# Fitting a minibinder to a ModE-family regulator

Lysines and arginines crowd this site, with tryptophan, tyrosine and leucine among them. A binder must accommodate those positive charges, cover the greasy side chains and find partners for any backbone groups it shuts off from water. The target is a bacterial transcriptional regulator of the ModE family, possibly just one domain of it, and the binder has 64 residues.

Target sequence: MDENDPKVTLRMHTWFDSERGMLFSHGRVLLLQKVVEEGSLNKAAQAMGMSYRAAWGKIKKTEAALGAPLLEKASGRKGFELSPLGEKLLETFTAWQKEVEEFALKRANELFDWEVHRYVRVPKQKRPRKK

Starting binder: GLSDEEIDEILWYLANKYTDGQIAEAFQVLAESGDYDLAEKLAISFFGGNDDFSDYDDDDYYYI

Here is the predicted structure of the unmutated complex.
Amino acid sequence: MDENDPKVTLRMHTWFDSERGMLFSHGRVLLLQKVVEEGSLNKAAQAMGMSYRAAWGKIKKTEAALGAPLLEKASGRKGFELSPLGEKLLETFTAWQKEVEEFALKRANELFDWEVHRYVRVPKQKRPRKK
Amino acid sequence: GLSDEEIDEILWYLANKYTDGQIAEAFQVLAESGDYDLAEKLAISFFGGNDDFSDYDDDDYYYI
């Protein structure tokens, strides 16, 4: 590896929009994944460093754009779980993103002289907002 | 105290029915009535968090 070559990492932002608003994006997928992992929207918001208000707002915006709920009250326990639509969309969007990223990474390594690496998500750390 | 699921239901109910100002006032009244540990926990959960956004939060990429 040439010492003068930059270490290049592929970053991608993908989402679907509609006339009624954003349907699904990386941030909203991550939030829904955290809801599954943590078992509640409040704990998911805490894990992402968001207020409950912000997390709730993002969910409601997507639900409004879709015309259907993404979260429902759980049956047999208190709290919320993904609706069947929410589960399907999470699975489908995640699979689609992976396939697109794999293709983009492959093409980048074919077309550019750089060695291009996959982005590996690391835990976010809080920092002041900058200009 | 309240379970994570119980807190989740309370916050969901409040967010769906009331404005942020009304919710903040409700938490203040709860604190003044003597249950300020619960009021503080709810306020930190609902309004807490920093103004930093996730790198993957696409609300800031609103394009034509």

All structures and binding outcomes here are computed estimates that no experiment has checked.

The binder initially lays its first helix against target residues including L41, W56 and K78. Its second and third helices meet the target's R53, and an acidic, tyrosine-rich tail follows. Mutations always refer to the binder, and each trial is compared with the baseline, the best design so far.

## Trial 1: E6K + D8L + A15F

What happens when the first helix trades two acids for lysine and leucine, and an alanine for phenylalanine?

Result: The variant is far inferior by the score and has no reliable pose. In the baseline, E6 forms a salt bridge with target K78, D8 hydrogen-bonds to the backbone of target L41 and N42, and A15 rests against target W56. Charge repulsion, lost hydrogen bonds and crowding are all plausible causes.

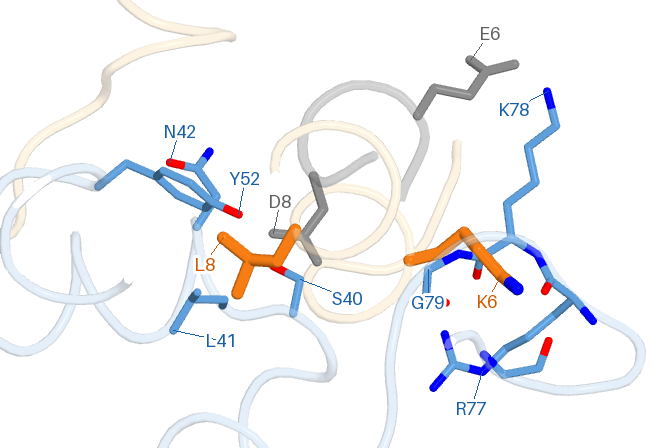
D8L and E6K overlaid on the earlier pose near target L41, N42 and K78, with old side chains gray, new ones orange and target residues blue. In every panel, a dashed line is a polar contact in that particular model; only those that persist from model to model count as bonds in the text.

## Trial 2: A15N + F46L + D55Q

How do two new amides and a leucine fare?

Result: By the score, this design is far inferior. It yields no trustworthy complex. Binder F46 normally lies against target Y52 and R53, where leucine may be a poor substitute for a flat ring, while N15 would put a polar group beside target W56. Binder D55 has little contact to lose.

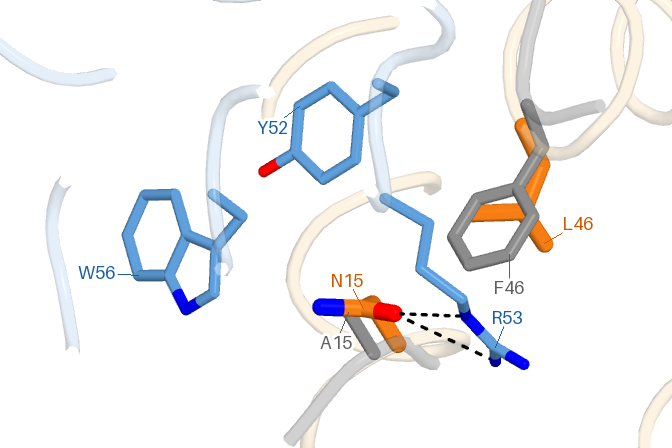
F46L and A15N with target Y52, R53 and W56.

## Trial 3: E5K + D8N + Y63F

What comes of replacing two acids and removing a tyrosine hydroxyl?

Result: The score marks a far inferior design, and its placement is uncertain. K5 would bring positive charge toward target K78. N8 keeps roughly aspartate's shape but loses a charge that may strengthen its bonds to the target backbone. Binder Y63 only grazes target W15 in the baseline.

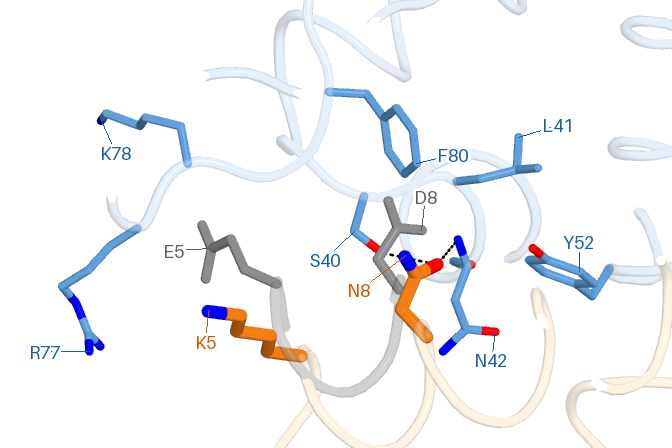
D8N and E5K near target L41, N42 and K78.

## Trial 4: E9Q + L11Y + D58E

How does the binder respond to an amide, a phenol and a longer acid?

Result: It comes out far inferior by the score, without a dependable pose. Binder E9 ordinarily lies along target K78, G79 and F80, and L11 meets target N42 and Y52. Removing the charge or adding the phenol could disturb that fit. Binder D58 has no stable partner to begin with.

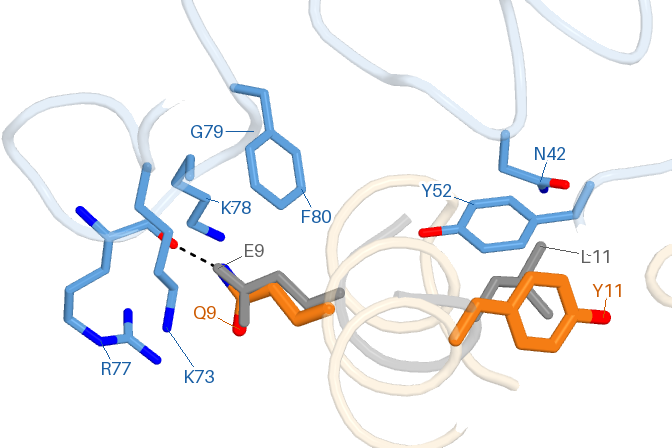
E9Q and L11Y with target N42, Y52, G79 and F80.

## Trial 5: E6Q + W12F + F46Q

What follows from two glutamines and a smaller aromatic ring?

Result: This combination is far inferior by the score. No convincing pose emerges. Binder W12 spans target L41, W56, L71 and F80, a hydrophobic patch that phenylalanine probably fills less fully. The salt bridge from binder E6 and the ring of F46 go too, so the blame cannot be assigned.

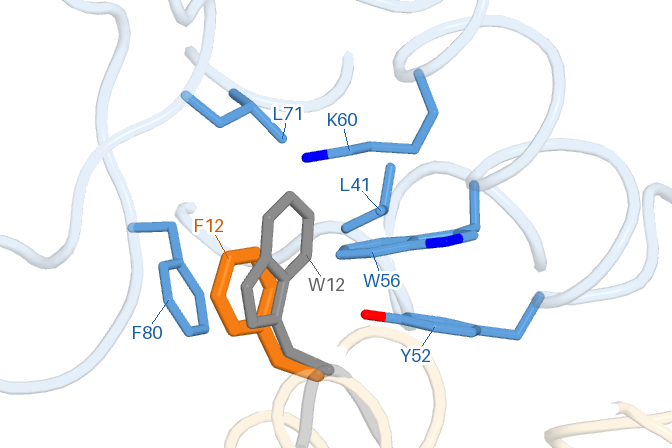
W12F among target L41, W56, L71 and F80.

## Trial 6: F46S + D55F + Y61W

What if the third helix gives up a ring while the tail gains aromatic bulk?

Result: The design is far inferior by the score and cannot be placed reliably. Binder D55 and Y61 only brush the target in the baseline, which makes the lost packing of F46 against target Y52 and R53 the likeliest cause. The tail mutations could still disrupt the binder in other ways.

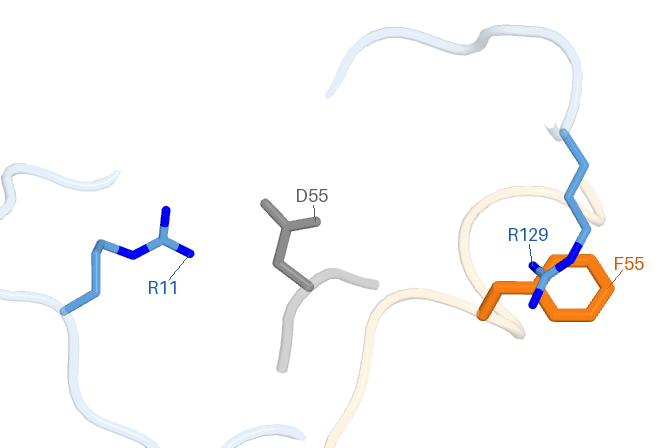
D55F overlaid on the earlier pose, near target R11 and R129.

## Trial 7: Y56R

What does a single arginine in the tail do?

Result: The score is essentially unchanged, so the baseline stays. Position 56 loses its backbone hydrogen bond to target G27, and binder D57 loses its salt bridge to target K58, while binder N50 picks up target R129. These tail contacts appear replaceable.

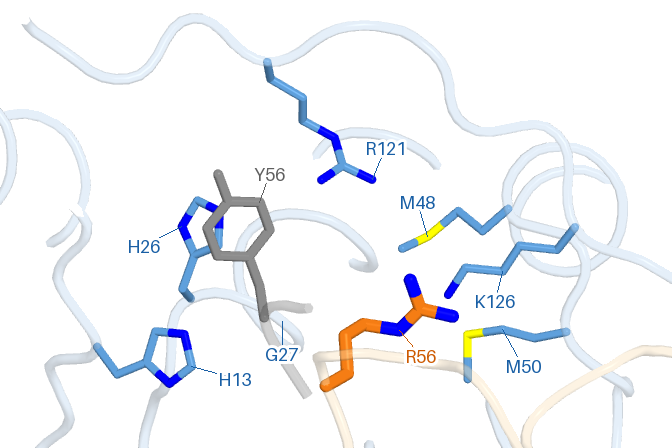
Y56R near target H13, H26 and G27.

## Trial 8: N50D + S54D + Y61D

How do three more aspartates affect the tail?

Result: They leave the design about level by the score and are not kept. D50 gains a salt bridge to target R127 and a backbone hydrogen bond with target G49, while D61 bonds to the backbone of target K124. Binder D57 loses its bridge to target K58. Exposed polar contacts compete with water, which may limit their worth.

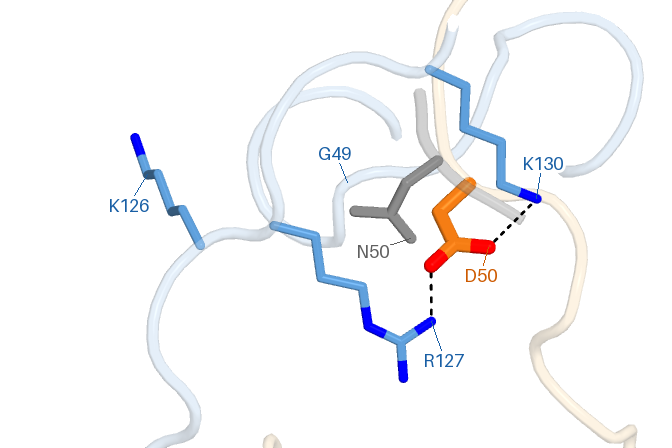
N50D near target G49 and R127.

## Trial 9: E5Q

What happens when one glutamate becomes its neutral amide?

Result: The variant is superior by the score, and E5Q enters the baseline. Q5 still lies against target K78 and G79 but adds a hydrogen bond to the backbone of target G39. An amide can donate to a backbone carbonyl, as a carboxylate cannot, which may explain the gain. The pose also shifts, and salt bridges from binder D4 and D57 disappear.

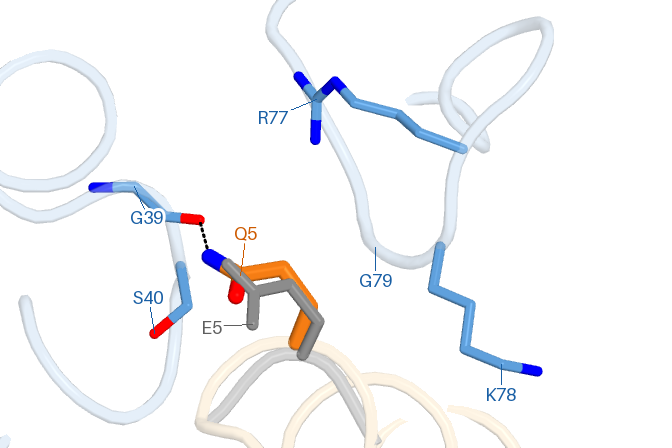
E5Q with target G39, K78 and G79.

## Trial 10: E6L + D8P + D60E

How do leucine and proline in the first helix fare alongside a longer tail acid?

Result: Far inferior by the score, this variant has no credible pose. Proline cannot reproduce the bonds from binder D8 to target L41 and N42, and it may distort the helix. L6 also removes an acid beside target K78. Binder D60 has no lasting contact to give up.

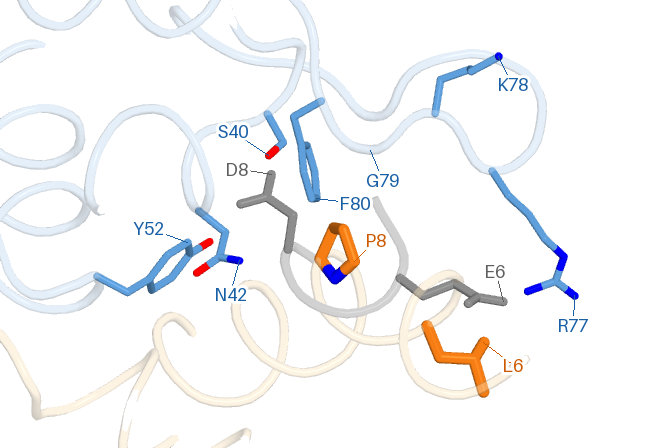
D8P and E6L near target S40, N42 and K78.

## Trial 11: D4W + E9H + D20Q

What comes of exchanging three acids for tryptophan, histidine and glutamine?

Result: The design roughly ties by the score, and the baseline stands. In a shifted pose, W4 spreads across target S40, K43, R77 and K78. H9 keeps the hydrogen bond to target G79 but loses a salt bridge to target K73, and Q20 swaps its bridge to target R53 for a hydrogen bond. Added packing may offset the lost charge pairs.

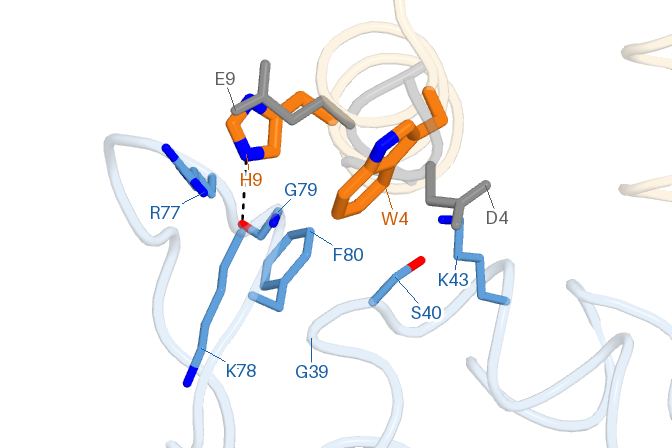
E9H and D4W with target K43, K78, G79 and F80.

## Trial 12: I7F + A15G + S54L

What is the effect of enlarging two side chains and removing a methyl group?

Result: The score rates the variant inferior. F7 gains contact with target N42 as binder L11 loses it, G15 scarcely reaches target W56, and L54 finds no steady partner. Glycine also tends to destabilize helices, making A15G a reasonable suspect, though it is not tested alone.

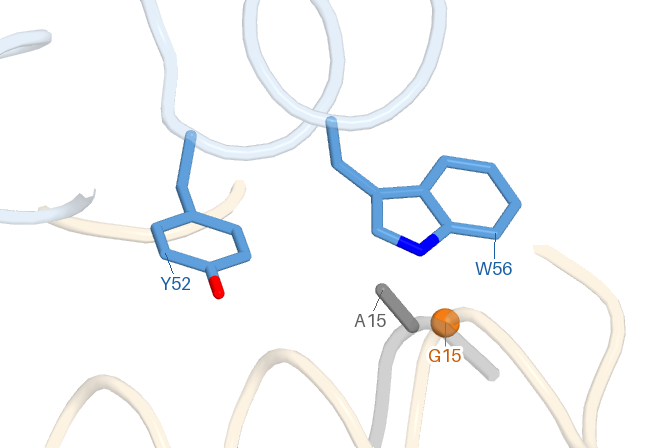
A15G beside target Y52 and W56.

## Trial 13: S54D

What does aspartate at position 54 do on its own?

Result: By the score it makes no real difference, and it is not adopted. Neither serine nor aspartate holds a target contact here. The pose moves, bringing binder F53 to target G27 and K58 and binder D55 to target R28, without a predicted benefit.

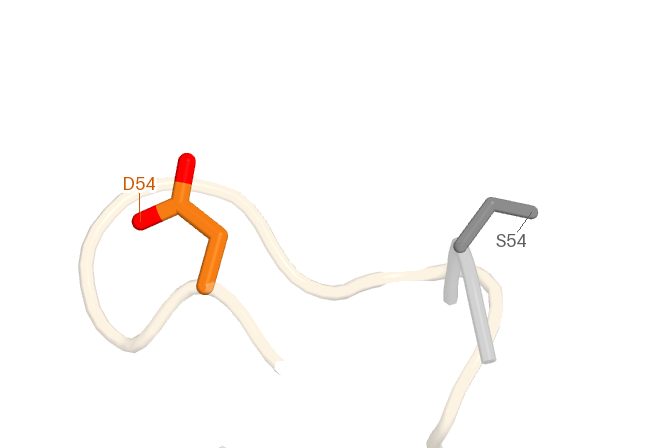
S54D with the old binder overlaid on the new pose and no target residue close enough to draw.

## Trial 14: G48S + S54D + D59Y

How does that aspartate fare together with a serine and a tyrosine?

Result: The trio is superior by the score, and all of it joins the baseline. As the pose shifts, position 48 trades a backbone hydrogen bond with target S51 for one with target R129. Y59 packs against target L30 and P123, replacing a salt bridge to target R121. D54 still has no steady partner and was neutral alone, so the gain probably involves one or both of the other mutations.

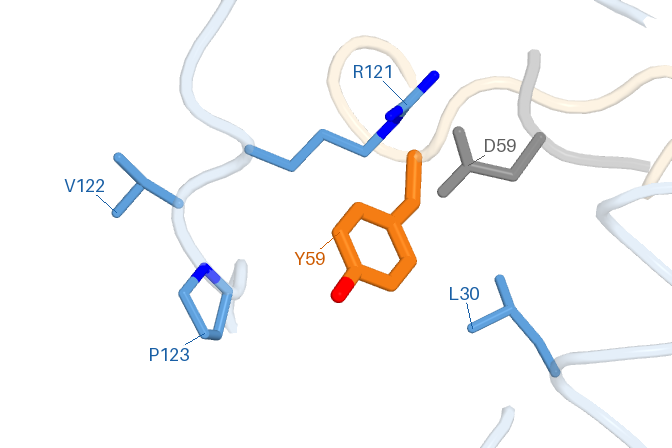
D59Y near target L30, R121 and P123, with the old binder overlaid on the new pose.

## Trial 15: L11F + N50D + Y59D

What happens with a ring at 11, an acid at 50 and aspartate restored at 59?

Result: This design is superior by the score and becomes the baseline. F11 meets target N42 and Y52 as leucine did, perhaps with a better fit. D50 keeps its backbone bond to target G49 and adds a salt bridge to target K124, while binder A15 and F46 gain backbone bonds to target R53 and Y52, respectively. Position 59 loses its packing, so that contact seems dispensable here. No single mutation can take the credit.

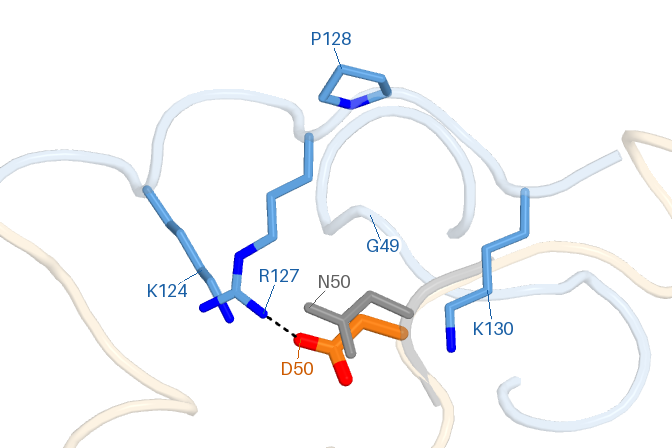
N50D with target G49 and K124.

## Trial 16: F47P + D57S + Y62E

How does a proline in the third helix fare with two polar tail mutations?

Result: The outcome is far inferior by the score, with no reliable pose. All three original residues touch the target only lightly, so the contacts do not explain it. Proline may deform the backbone next to binder F46, or the binder's fold may need the F47 ring.

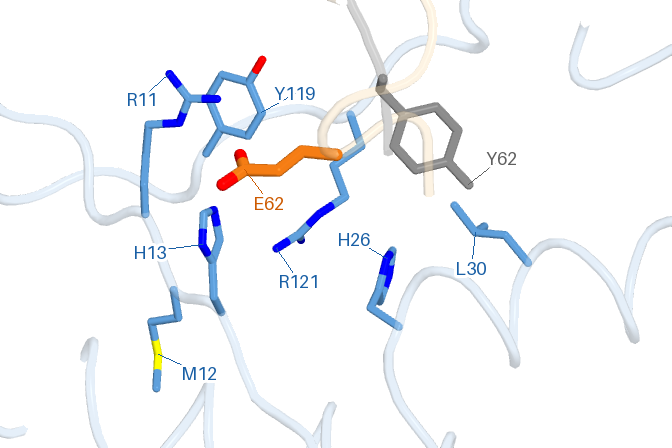
Y62E overlaid on the earlier pose, near target H13, Y119 and R121.

## Trial 17: D4Q + E9W + Y62L

What do glutamine and tryptophan in the first helix bring, together with leucine in the tail?

Result: The variant is inferior by the score and is set aside. Q4 adds contact with target S40, W9 keeps the bond to target G79, and L62 remains peripheral. However, binder Q5 switches its hydrogen bonding from target G39 to G76 and K78, and binder D8 stops packing against target L41. The bulky indole may be nudging the helix out of place.

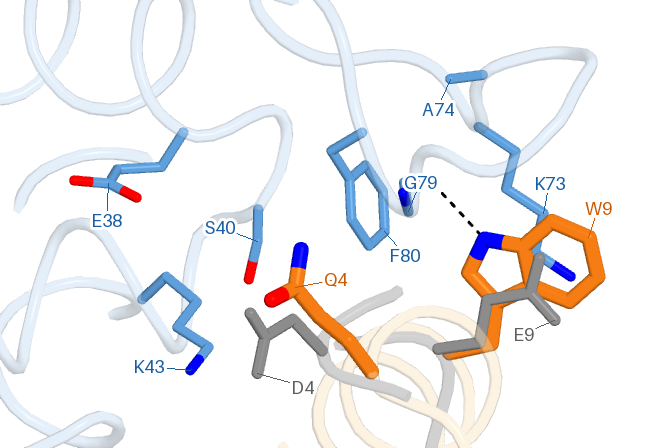
E9W and D4Q near target S40, K43, K73 and F80.

## The final design

The best design comes from trial 15 and carries E5Q + L11F + G48S + N50D + S54D. It is far superior to the start by the score, and its interface is predicted with confidence.

Final binder: GLSDQEIDEIFWYLANKYTDGQIAEAFQVLAESGDYDLAEKLAISFFSGDDDFDDYDDDDYYYI

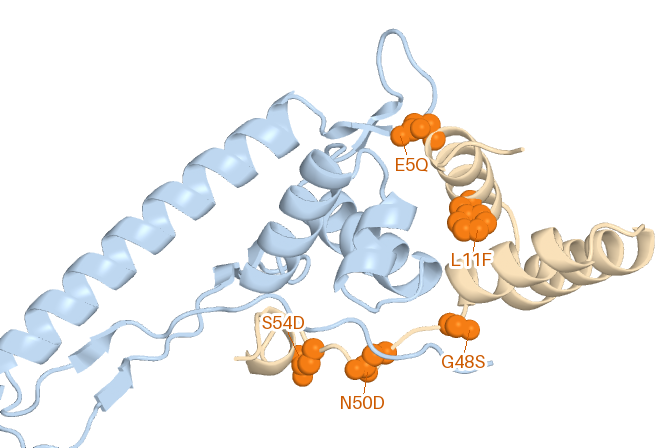
The final complex, with the target pale blue, the binder pale orange and side chains that differ from the start as orange spheres.

## What this target wants

The predictions favor a hydrophobic center. Binder W12 covers target L41, W56, L71 and F80, with a small alanine at 15 against target W56. Phenylalanines at 11 and 46 both meet target Y52, and F46 also packs against target R53 and bonds to the backbone of both residues.

Around that center, the models favor polar side chains that meet the target's backbone: glutamine at 5 for G39, aspartate at 8 for L41 and N42, and glutamate at 9 for G79. Binder acids at 6, 20 and 50 pair with target K78, R53 and K124. Charge alone is a poor guide, since the only isolated gain removes an acid and extra tail aspartates can leave the score unmoved.

The predictions argue against replacing binder D8, W12, A15 or F46, putting proline in the helices, or placing lysine near target K78. Those warnings come from combined mutations, so each is provisional. The tail makes many contacts in the final model, but they change readily between designs, and a new one there is weak evidence of better predicted binding.